# Nanobody mutations at the surface of holo-[acyl-carrier-protein] synthase

The target is holo-[acyl-carrier-protein] synthase from Pleomorphochaeta sp. The site comprises a short strand and the neighbouring helices and loops.

Target sequence: MNKIGVDIVNIERISKLNDYAIKRLFNKVEVDKANSITNEKSRVEFLAGRFAAKEALAKALGVGFTKLIPSEIVITNLDSGQPEIKIEGKTLDAYPNLEMQVSISHDYPCAVAVVLVEDLNGKS

Starting nanobody (VHH) sequence: QVQLQESGGGLVQPGGSLRLSCAASGSVSSVWLYGWYRQPPGKQREWVATIFSFGDTAYADSVKGRFAISRDNAKNTVYLQMNDLKPEDTAVYYCNAESAMSESWGQGTQVTVSS

Modelled complex:
Amino acid sequence: MNKIGVDIVNIERISKLNDYAIKRLFNKVEVDKANSITNEKSRVEFLAGRFAAKEALAKALGVGFTKLIPSEIVITNLDSGQPEIKIEGKTLDAYPNLEMQVSISHDYPCAVAVVLVEDLNGKS
Amino acid sequence: QVQLQESGGGLVQPGGSLRLSCAASGSVSSVWLYGWYRQPPGKQREWVATIFSFGDTAYADSVKGRFAISRDNAKNTVYLQMNDLKPEDTAVYYCNAESAMSESWGQGTQVTVSS
Repeated sequence: MNKIGVDIVNIERISKLNDYAIKRLFNKVEVDKANSITNEKSRVEFLAGRFAAKEALAKALGVGFTKLIPSEIVITNLDSGQPEIKIEGKTLDAYPNLEMQVSISHDYPCAVAVVLVEDLNGKS
Repeated sequence: QVQLQESGGGLVQPGGSLRLSCAASGSVSSVWLYGWYRQPPGKQREWVATIFSFGDTAYADSVKGRFAISRDNAKNTVYLQMNDLKPEDTAVYYCNAESAMSESWGQGTQVTVSS
């Protein structure tokens, strides 16, 4: 059975984060991509969408960021533009058999993400 | 939402120590990080330290090695241990909590470092 999580993030919340928080909440790939976006509004919306996806995964698994390390949850885009979500590092060690799907949308002042997850190891 | 209440401020001599406390109540499970900020007299509020829900910590350069942020999860209380205090540490100290849709601030506690 797939589990589902949904999260909404106020985009302005992301704009208030300092550099320390950004580096701890996002993967280096995501930070580098955000830094290539010259328009500030677009950059903040990009990060808000990524963080909404991380929160949605946490909700779907029924855990908090004590079990999931946000910087190890990586959202990228396929060639089609469709978002993809993967995990790495210690988070992958804890959850080695997740299959995940993600959808992200934003319209100021909010970004929203939905994550479907199946933990193949637990047969949930 | 989350309510925050600071305590532990006061008057201390240079080189002394204080421990600030920030008791959190309400929707504490949704908090992704807690922070300490300070506002020196006549200056803008500035960041001091952060503790994340996953336990990581970060500090402003001006306080590294002297201040330590920690959290007691059972009591939902965040602490700021301030050692080797200097006159420039004089400020109102604020506790902050961040979540996806909101932020919360305490009322502030005065710290005065004076001989």

All structures and changes in binding here are computed, not measured. Numbering is sequential along each chain and follows no antibody scheme. Each candidate is made from the parent, the best design so far, and compared with it.

## CDR1 and CDR3

Candidate 1 carries S30R/A100D/S102H. The starting design has no reliable placement on the target, so the old residues have no assignable contacts. Once these mutations are made, the binder is predicted to grip the target more tightly than the parent does.

Binder Arg30 forms a salt bridge with target Asp7, though it lies near the positive Lys59. Binder Asp100 rests on target Val9 and makes a backbone-to-backbone hydrogen bond with Asn10, but brings its charge close to the acidic Asp7 and Glu55. Binder His102 grazes target Arg13. The salt bridge and backbone pairing plausibly anchor the binder to the strand. All three mutations carry forward.

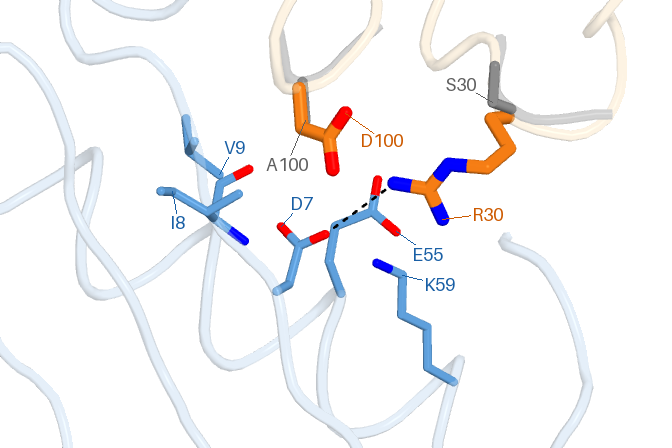
A100D and S30R, with old side chains in gray, new ones in orange, and target Asp7, Ile8, Val9, Glu55 and Lys59 in blue. Each close-up shows one of several predicted models, with close polar atoms joined by dashes; the description keeps to bonds found in a majority of the models.

## The binder loops around target Arg13 and Arg24

Candidate 2 carries R30L/F54I/T57S. Binder Arg30 pairs with target Asp7, while in CDR2, Phe54 lies against target Arg24 and Pro70, and Thr57 brushes Arg24. Predicted direction of binding: sharply downward. No dependable pose remains. Losing a salt bridge and an aromatic surface together may be responsible.

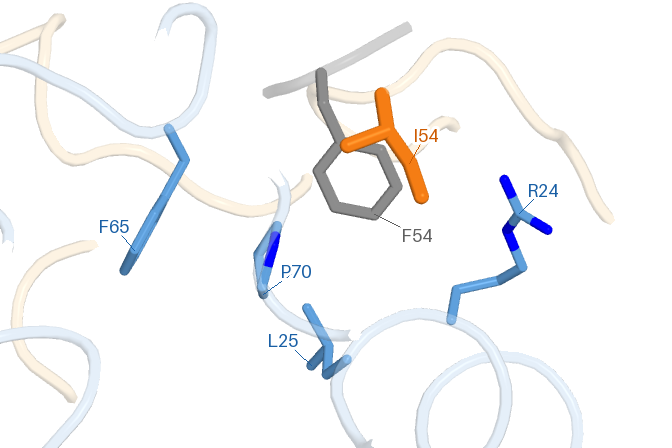
F54I beside target Arg24, Leu25, Phe65 and Pro70.

Candidate 3 carries L33W/E103Y. Binder Leu33, in CDR1, just reaches target Leu17, and Glu103, in CDR3, forms salt bridges with target Arg13 and Lys16. Assuming the binder acquires both mutations, the complex is expected to be far less stable. The binder cannot be placed reliably. Added bulk could be the problem at either position.

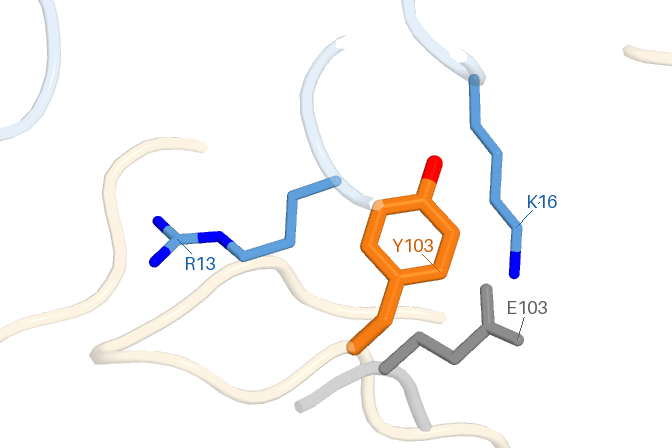
E103Y beside target Arg13 and Lys16.

Candidate 4 carries F54Y/H102Q. Binder Phe54 rests on target Arg24 and Pro70, and His102 skims target Arg13. Once both are replaced, the modelled grip is much looser than the parent's. The pose becomes uncertain. A hydroxyl at 54 may disturb the ring's fit, but its effect cannot be separated from that of Gln102.

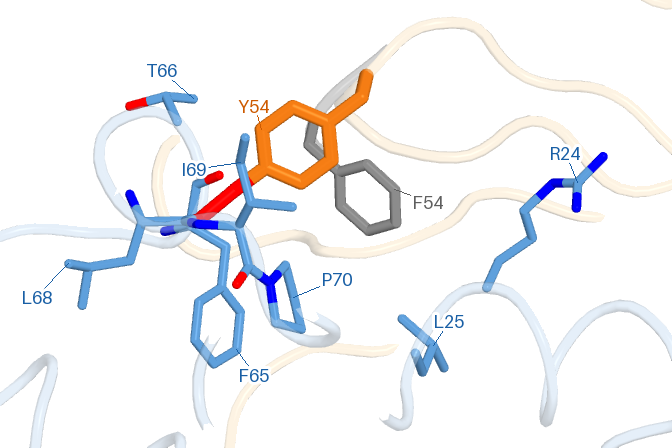
F54Y among target residues including Arg24, Leu25, Phe65 and Pro70.

Candidate 5 carries E103Q, neutralizing the binder side chain that pairs with target Arg13 and Lys16. Predicted effect on binding: downward. There is no trustworthy pose to inspect. Glutamine may be unfavorable because it keeps the bulk of glutamate without its attraction to these basic residues.

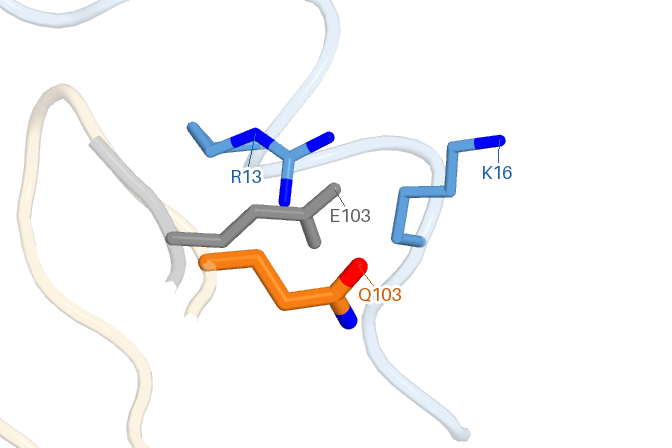
E103Q beside target Arg13 and Lys16.

Candidate 6 carries E98I, replacing another CDR3 glutamate that forms a salt bridge with target Arg13. With this mutation, the complex is predicted to be about as stable as before. Ile98 lightly contacts target Arg13, Lys16 and Leu17, and binder Glu103 also loses its hold on Arg13. The bridges to Arg13 therefore seem to offer little net benefit here. The parent keeps Glu98.

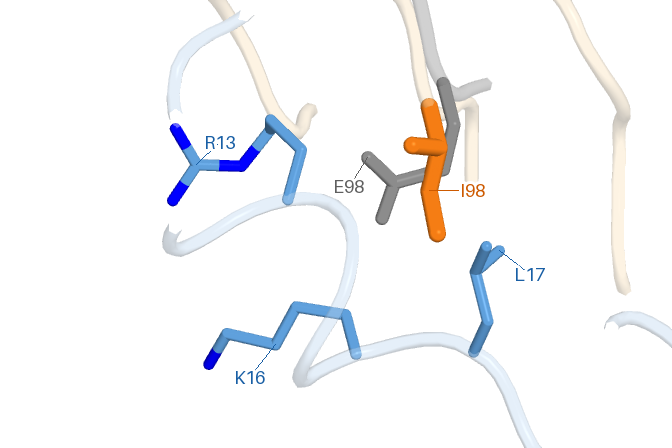
E98I beside target Arg13, Lys16 and Leu17.

Candidate 7 carries F52N in CDR2, where Phe52 sits against target Ala21, Arg24 and Leu25. Once it is made, the binder is expected to hold the target far more loosely. No convincing placement survives. A small polar amide probably cannot cover the largely nonpolar helical surface that the ring covers.

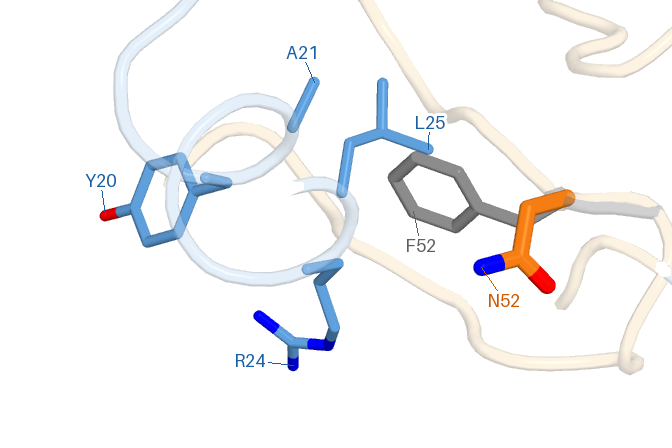
F52N laid onto the parent's pose, with target Tyr20, Ala21, Arg24 and Leu25.

Candidate 8 carries E103G, removing the binder side chain that bridges to target Arg13 and Lys16. Predicted direction of binding: upward.

Gly103 only grazes target Arg13, while binder Thr57 gains a backbone hydrogen bond to target Arg24. Since glutamine fares worse, removing the charge cannot alone explain the gain. Glycine's small size and flexibility may let the binder settle in a way that outweighs the lost salt bridges. This candidate becomes the parent.

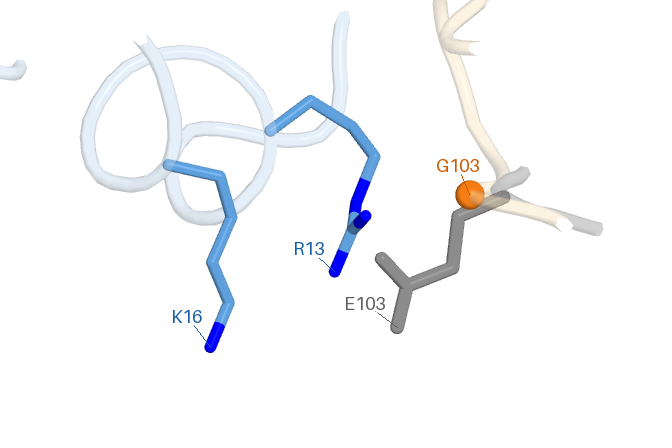
E103G beside target Arg13 and Lys16.

## Target Tyr20, Phe51 and the strand

Candidate 9 carries R30Y/A58F. In this parent, binder Arg30 pairs with target Asp7 and Glu55, and Ala58, in CDR2, meets target Tyr20. Assuming both become aromatic, the computed complex is far less stable. Its geometry is unreliable, leaving lost charge pairing at 30 and crowding at 58 as possible causes.

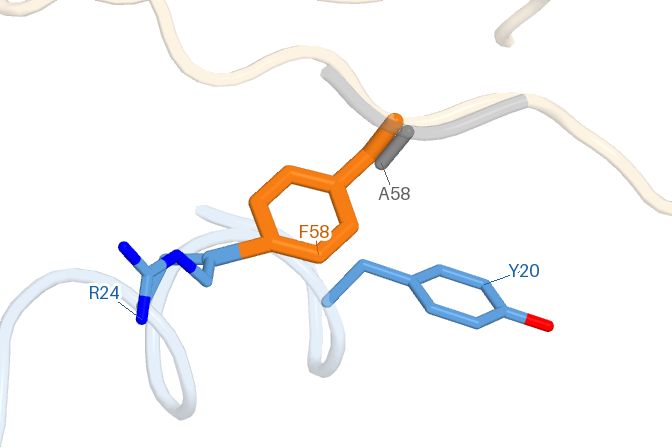
A58F beside target Tyr20 and Arg24.

Candidate 10 carries W32F/D100S. Binder Trp32, in CDR1, contacts target Val9, Arg13, Ile14 and Phe51 and hydrogen-bonds to Glu55. Binder Asp100 lies along target Val9 and Asn10, near Asp7 and Glu55. Once both mutations are made, the predicted grip is tighter than the parent's.

Phe32 nestles against target Leu17, Leu25 and Phe51, a hydrophobic group suited to a plain ring. Ser100 keeps the contact with target Val9 and the backbone bond with Asn10, and adds a hydrogen bond to the backbone of Ile8. Better ring packing and relief of repulsion between acids could both contribute, and neither mutation is tested alone. Both carry forward.

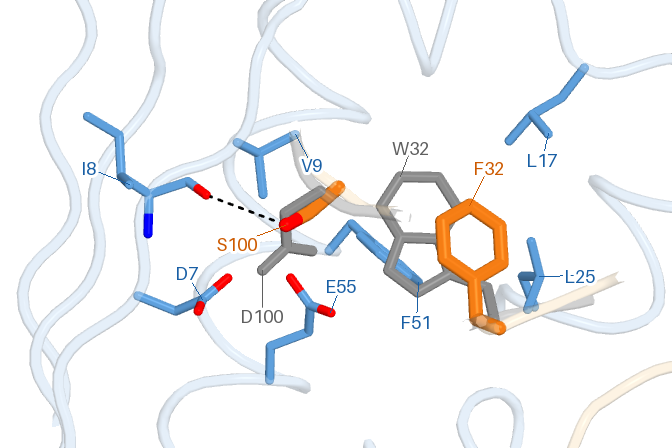
D100S and W32F with target Asp7, Ile8, Val9, Leu17, Leu25, Phe51 and Glu55.

Candidate 11 carries R30S/G103E, restoring two starting residues. Binder Arg30 pairs with target Asp7, and Gly103 is at the fringe of target Arg13. Computed effect on binding: steeply downward.

Ser30 makes no lasting contact, and binder Ser100 loses its bond to target Ile8. Glu103 regains its bridges to target Arg13 and Lys16, and binder Ala58 leans on target Tyr20. Losing the Asp7 anchor is a likely cost, although the earlier advantage of Gly103 suggests that both reversions matter.

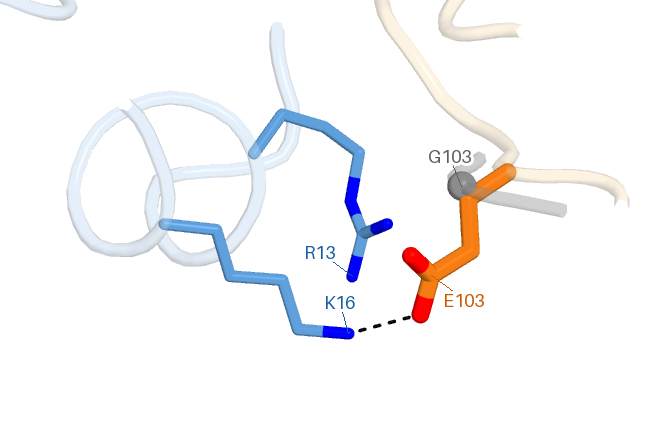
G103E beside target Arg13 and Lys16.

Candidate 12 carries H102S, at a CDR3 position in only light contact with target Arg13. If the binder acquires it, the complex is expected to be less stable. Ser102 makes a similarly faint contact, and binder Ala58 gains packing against target Tyr20. The contacts do not explain the preference for histidine, which stays.

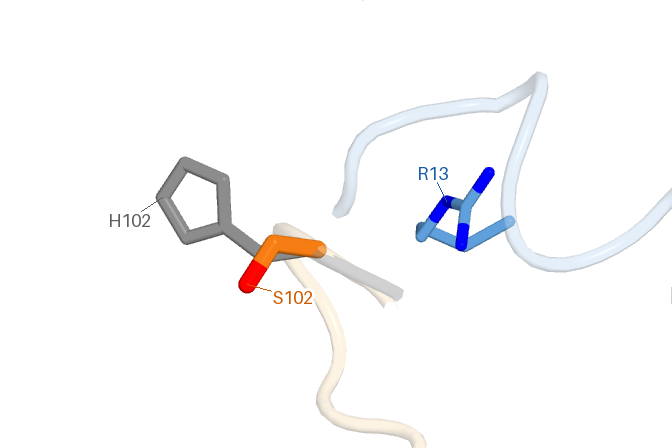
H102S beside target Arg13.

## CDR1 and CDR2 around target Leu17, Leu25 and Phe65

Candidate 13 carries F32E/F52M. Binder Phe32 covers target Leu17, Leu25 and Phe51, and Phe52 covers target Ala21, Arg24 and Leu25. Once both are replaced, the binder is predicted to grip far more loosely. It no longer has a well-defined pose. Placing a charge among hydrophobic residues is probably costly, and flexible methionine may be a poor substitute for a flat ring.

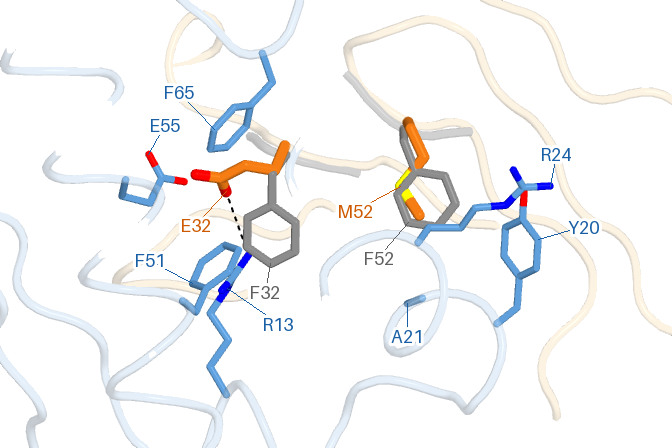
F32E and F52M among target residues including Ala21, Arg24, Phe51 and Glu55.

Candidate 14 carries L33P, where binder Leu33 has only marginal contact with target Leu17 and Ala21. Predicted direction of binding: strongly downward. The placement becomes unreliable. With so little direct contact at stake, the likelier cause is that proline distorts the binder's backbone next to Phe32.

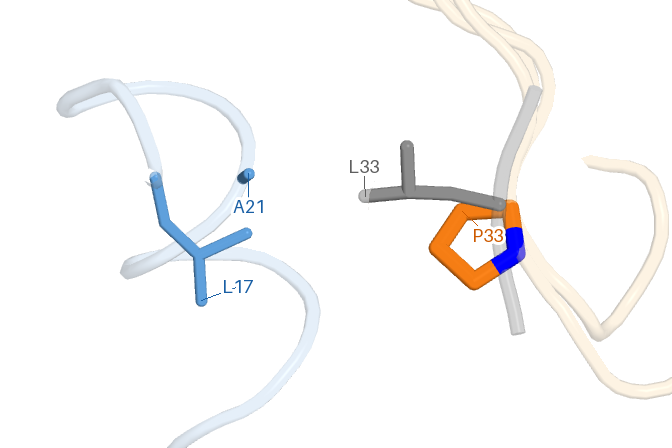
L33P laid onto the parent's pose, with target Leu17 and Ala21.

Candidate 15 carries F54Y/T57Y/S99D. Binder Phe54 now fits against target Arg24, Leu25, Phe65 and Pro70. Thr57 makes a backbone hydrogen bond to target Arg24, and Ser99, in CDR3, skims target Arg13. Assuming all three change, the modelled complex is much less stable.

Tyr54 hydrogen-bonds to the backbone of target Arg24 and keeps Pro70, but loses packing with Leu25 and Phe65. Tyr57 merely brushes target Arg24, Asp99 remains peripheral, and binder Ala58 rests on target Tyr20. The new hydrogen bond may not repay the lost nonpolar contact. Both candidates with Tyr54 fare poorly, though neither isolates it.

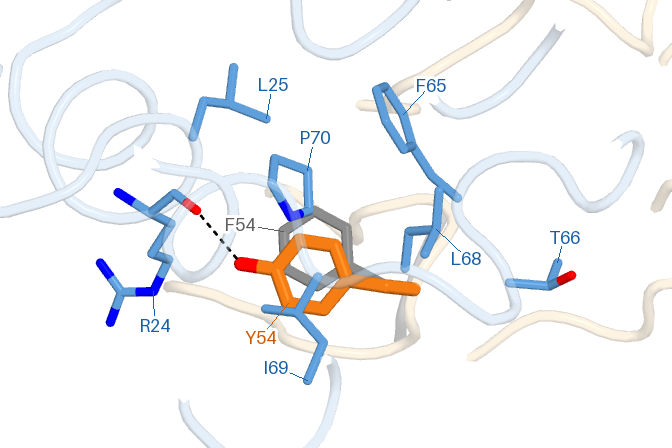
F54Y with target residues including Arg24, Leu25, Phe65 and Pro70.

Candidate 16 carries F32Y/D56V/A58W. Binder Phe32 contacts target Leu17, Leu25 and Phe51. In CDR2, Asp56 forms a salt bridge with target Arg24, and Ala58 lightly touches target Tyr20 and Arg24. Once these mutations are made, the expected grip is far looser than the parent's.

Tyr32 keeps the same partners, Val56 lies against target Arg24 without charge pairing, and Trp58 presses on target Tyr20. Binder framework residue Trp47 loses its contact with Tyr20, and Thr57 its bond to Arg24. The larger Trp58 may displace existing contacts, compounding the loss of the salt bridge.

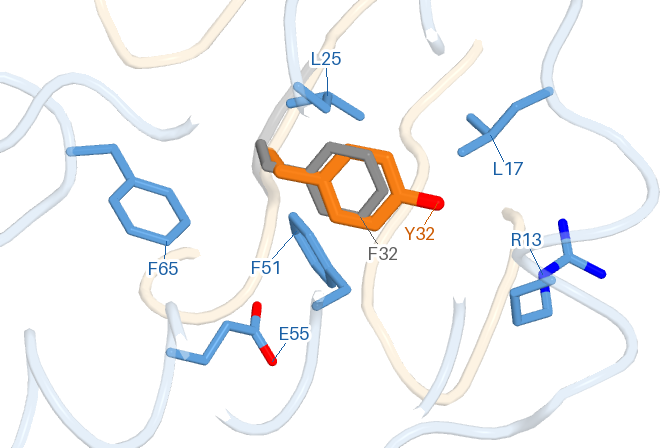
F32Y among target residues including Leu17, Leu25 and Phe51.

Candidate 17 carries R30S/F54N. Binder Arg30 pairs with target Asp7, and Phe54 meets target Arg24, Leu25, Phe65 and Pro70. Predicted effect on binding: downward.

Ser30 has no steady partner, and Asn54 only grazes target Phe65, Thr66 and Ile69. Binder Ser53 gains contact with Phe65, while Ser100 loses its bond to target Ile8. That bond disappears in both R30S candidates, suggesting that Arg30 helps hold CDR3 against the strand. Losing the ring at 54 may add to the cost.

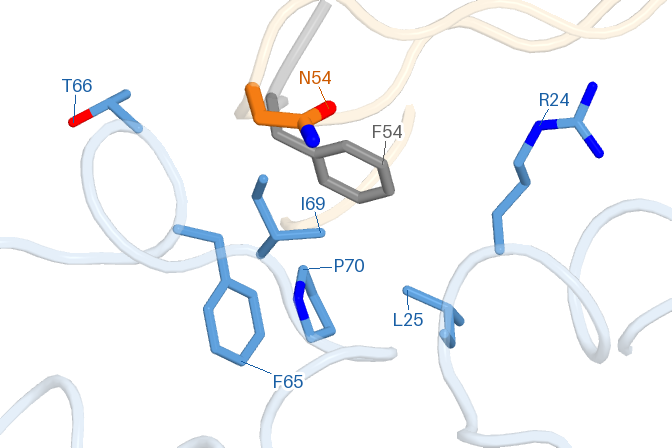
F54N with target Arg24, Leu25, Phe65, Thr66, Ile69 and Pro70.

Candidate 18 carries F32L, replacing the binder ring that sits against target Leu17, Leu25 and Phe51. With this mutation, the complex is predicted to be far less stable.

Leu32 keeps target Leu25 and Phe51 but trades Leu17 for Phe65. Binder Ser100 gains contact with target Phe51 and loses its bond to Ile8, and Thr57 loses its bond to target Arg24. Hydrophobicity alone seems insufficient, and the ring's shape may help align hydrogen bonds elsewhere.

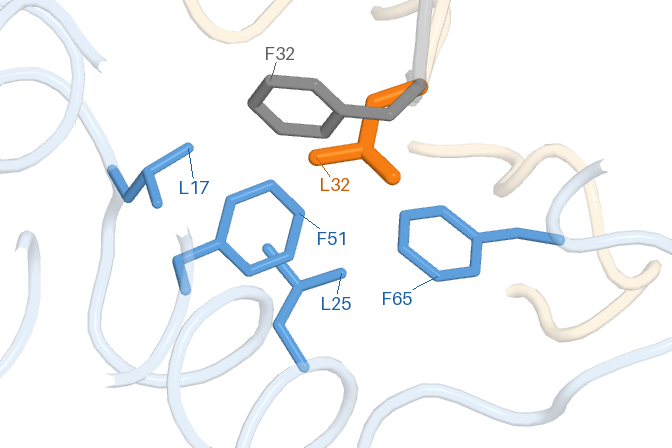
F32L with target Leu17, Leu25, Phe51 and Phe65.

## The whole interface

The best design is candidate 10, which carries S30R/W32F/A100S/S102H/E103G relative to the start. It is predicted to bind far better than the starting nanobody, with moderate confidence in the modelled interface.

Final sequence: QVQLQESGGGLVQPGGSLRLSCAASGSVSRVFLYGWYRQPPGKQREWVATIFSFGDTAYADSVKGRFAISRDNAKNTVYLQMNDLKPEDTAVYYCNAESSMHGSWGQGTQVTVSS

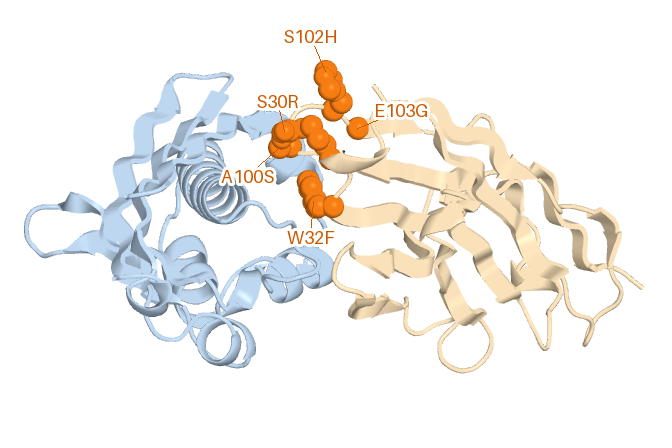
The final complex, with the target in pale blue, the binder in pale orange and side chains that differ from the start as orange spheres.

The predictions favor a binder that covers the hydrophobic surface around target Leu25 with phenylalanines at 32, 52 and 54. Single mutations support the first two, while the evidence for Phe54 comes only from combinations. Along the target strand, they favor Arg30 opposite Asp7 and a small, neutral hydrogen-bonding residue at 100, with binder Met101 lying across target Ile8 to Asn10.

Around this core, the favored design keeps Trp47 against target Tyr20, and Asp56 and Thr57 engaged with target Arg24. Histidine is preferred to serine at 102, and glycine to glutamate at 103, while position 98 accepts either glutamate or isoleucine.

The predictions argue against leucine at 32, asparagine at 52, proline at 33 and glutamine at 103. Less directly, they disfavor polar replacements for the other rings, bulky residues at 58 and an acid at 100, beside target Asp7 and Glu55.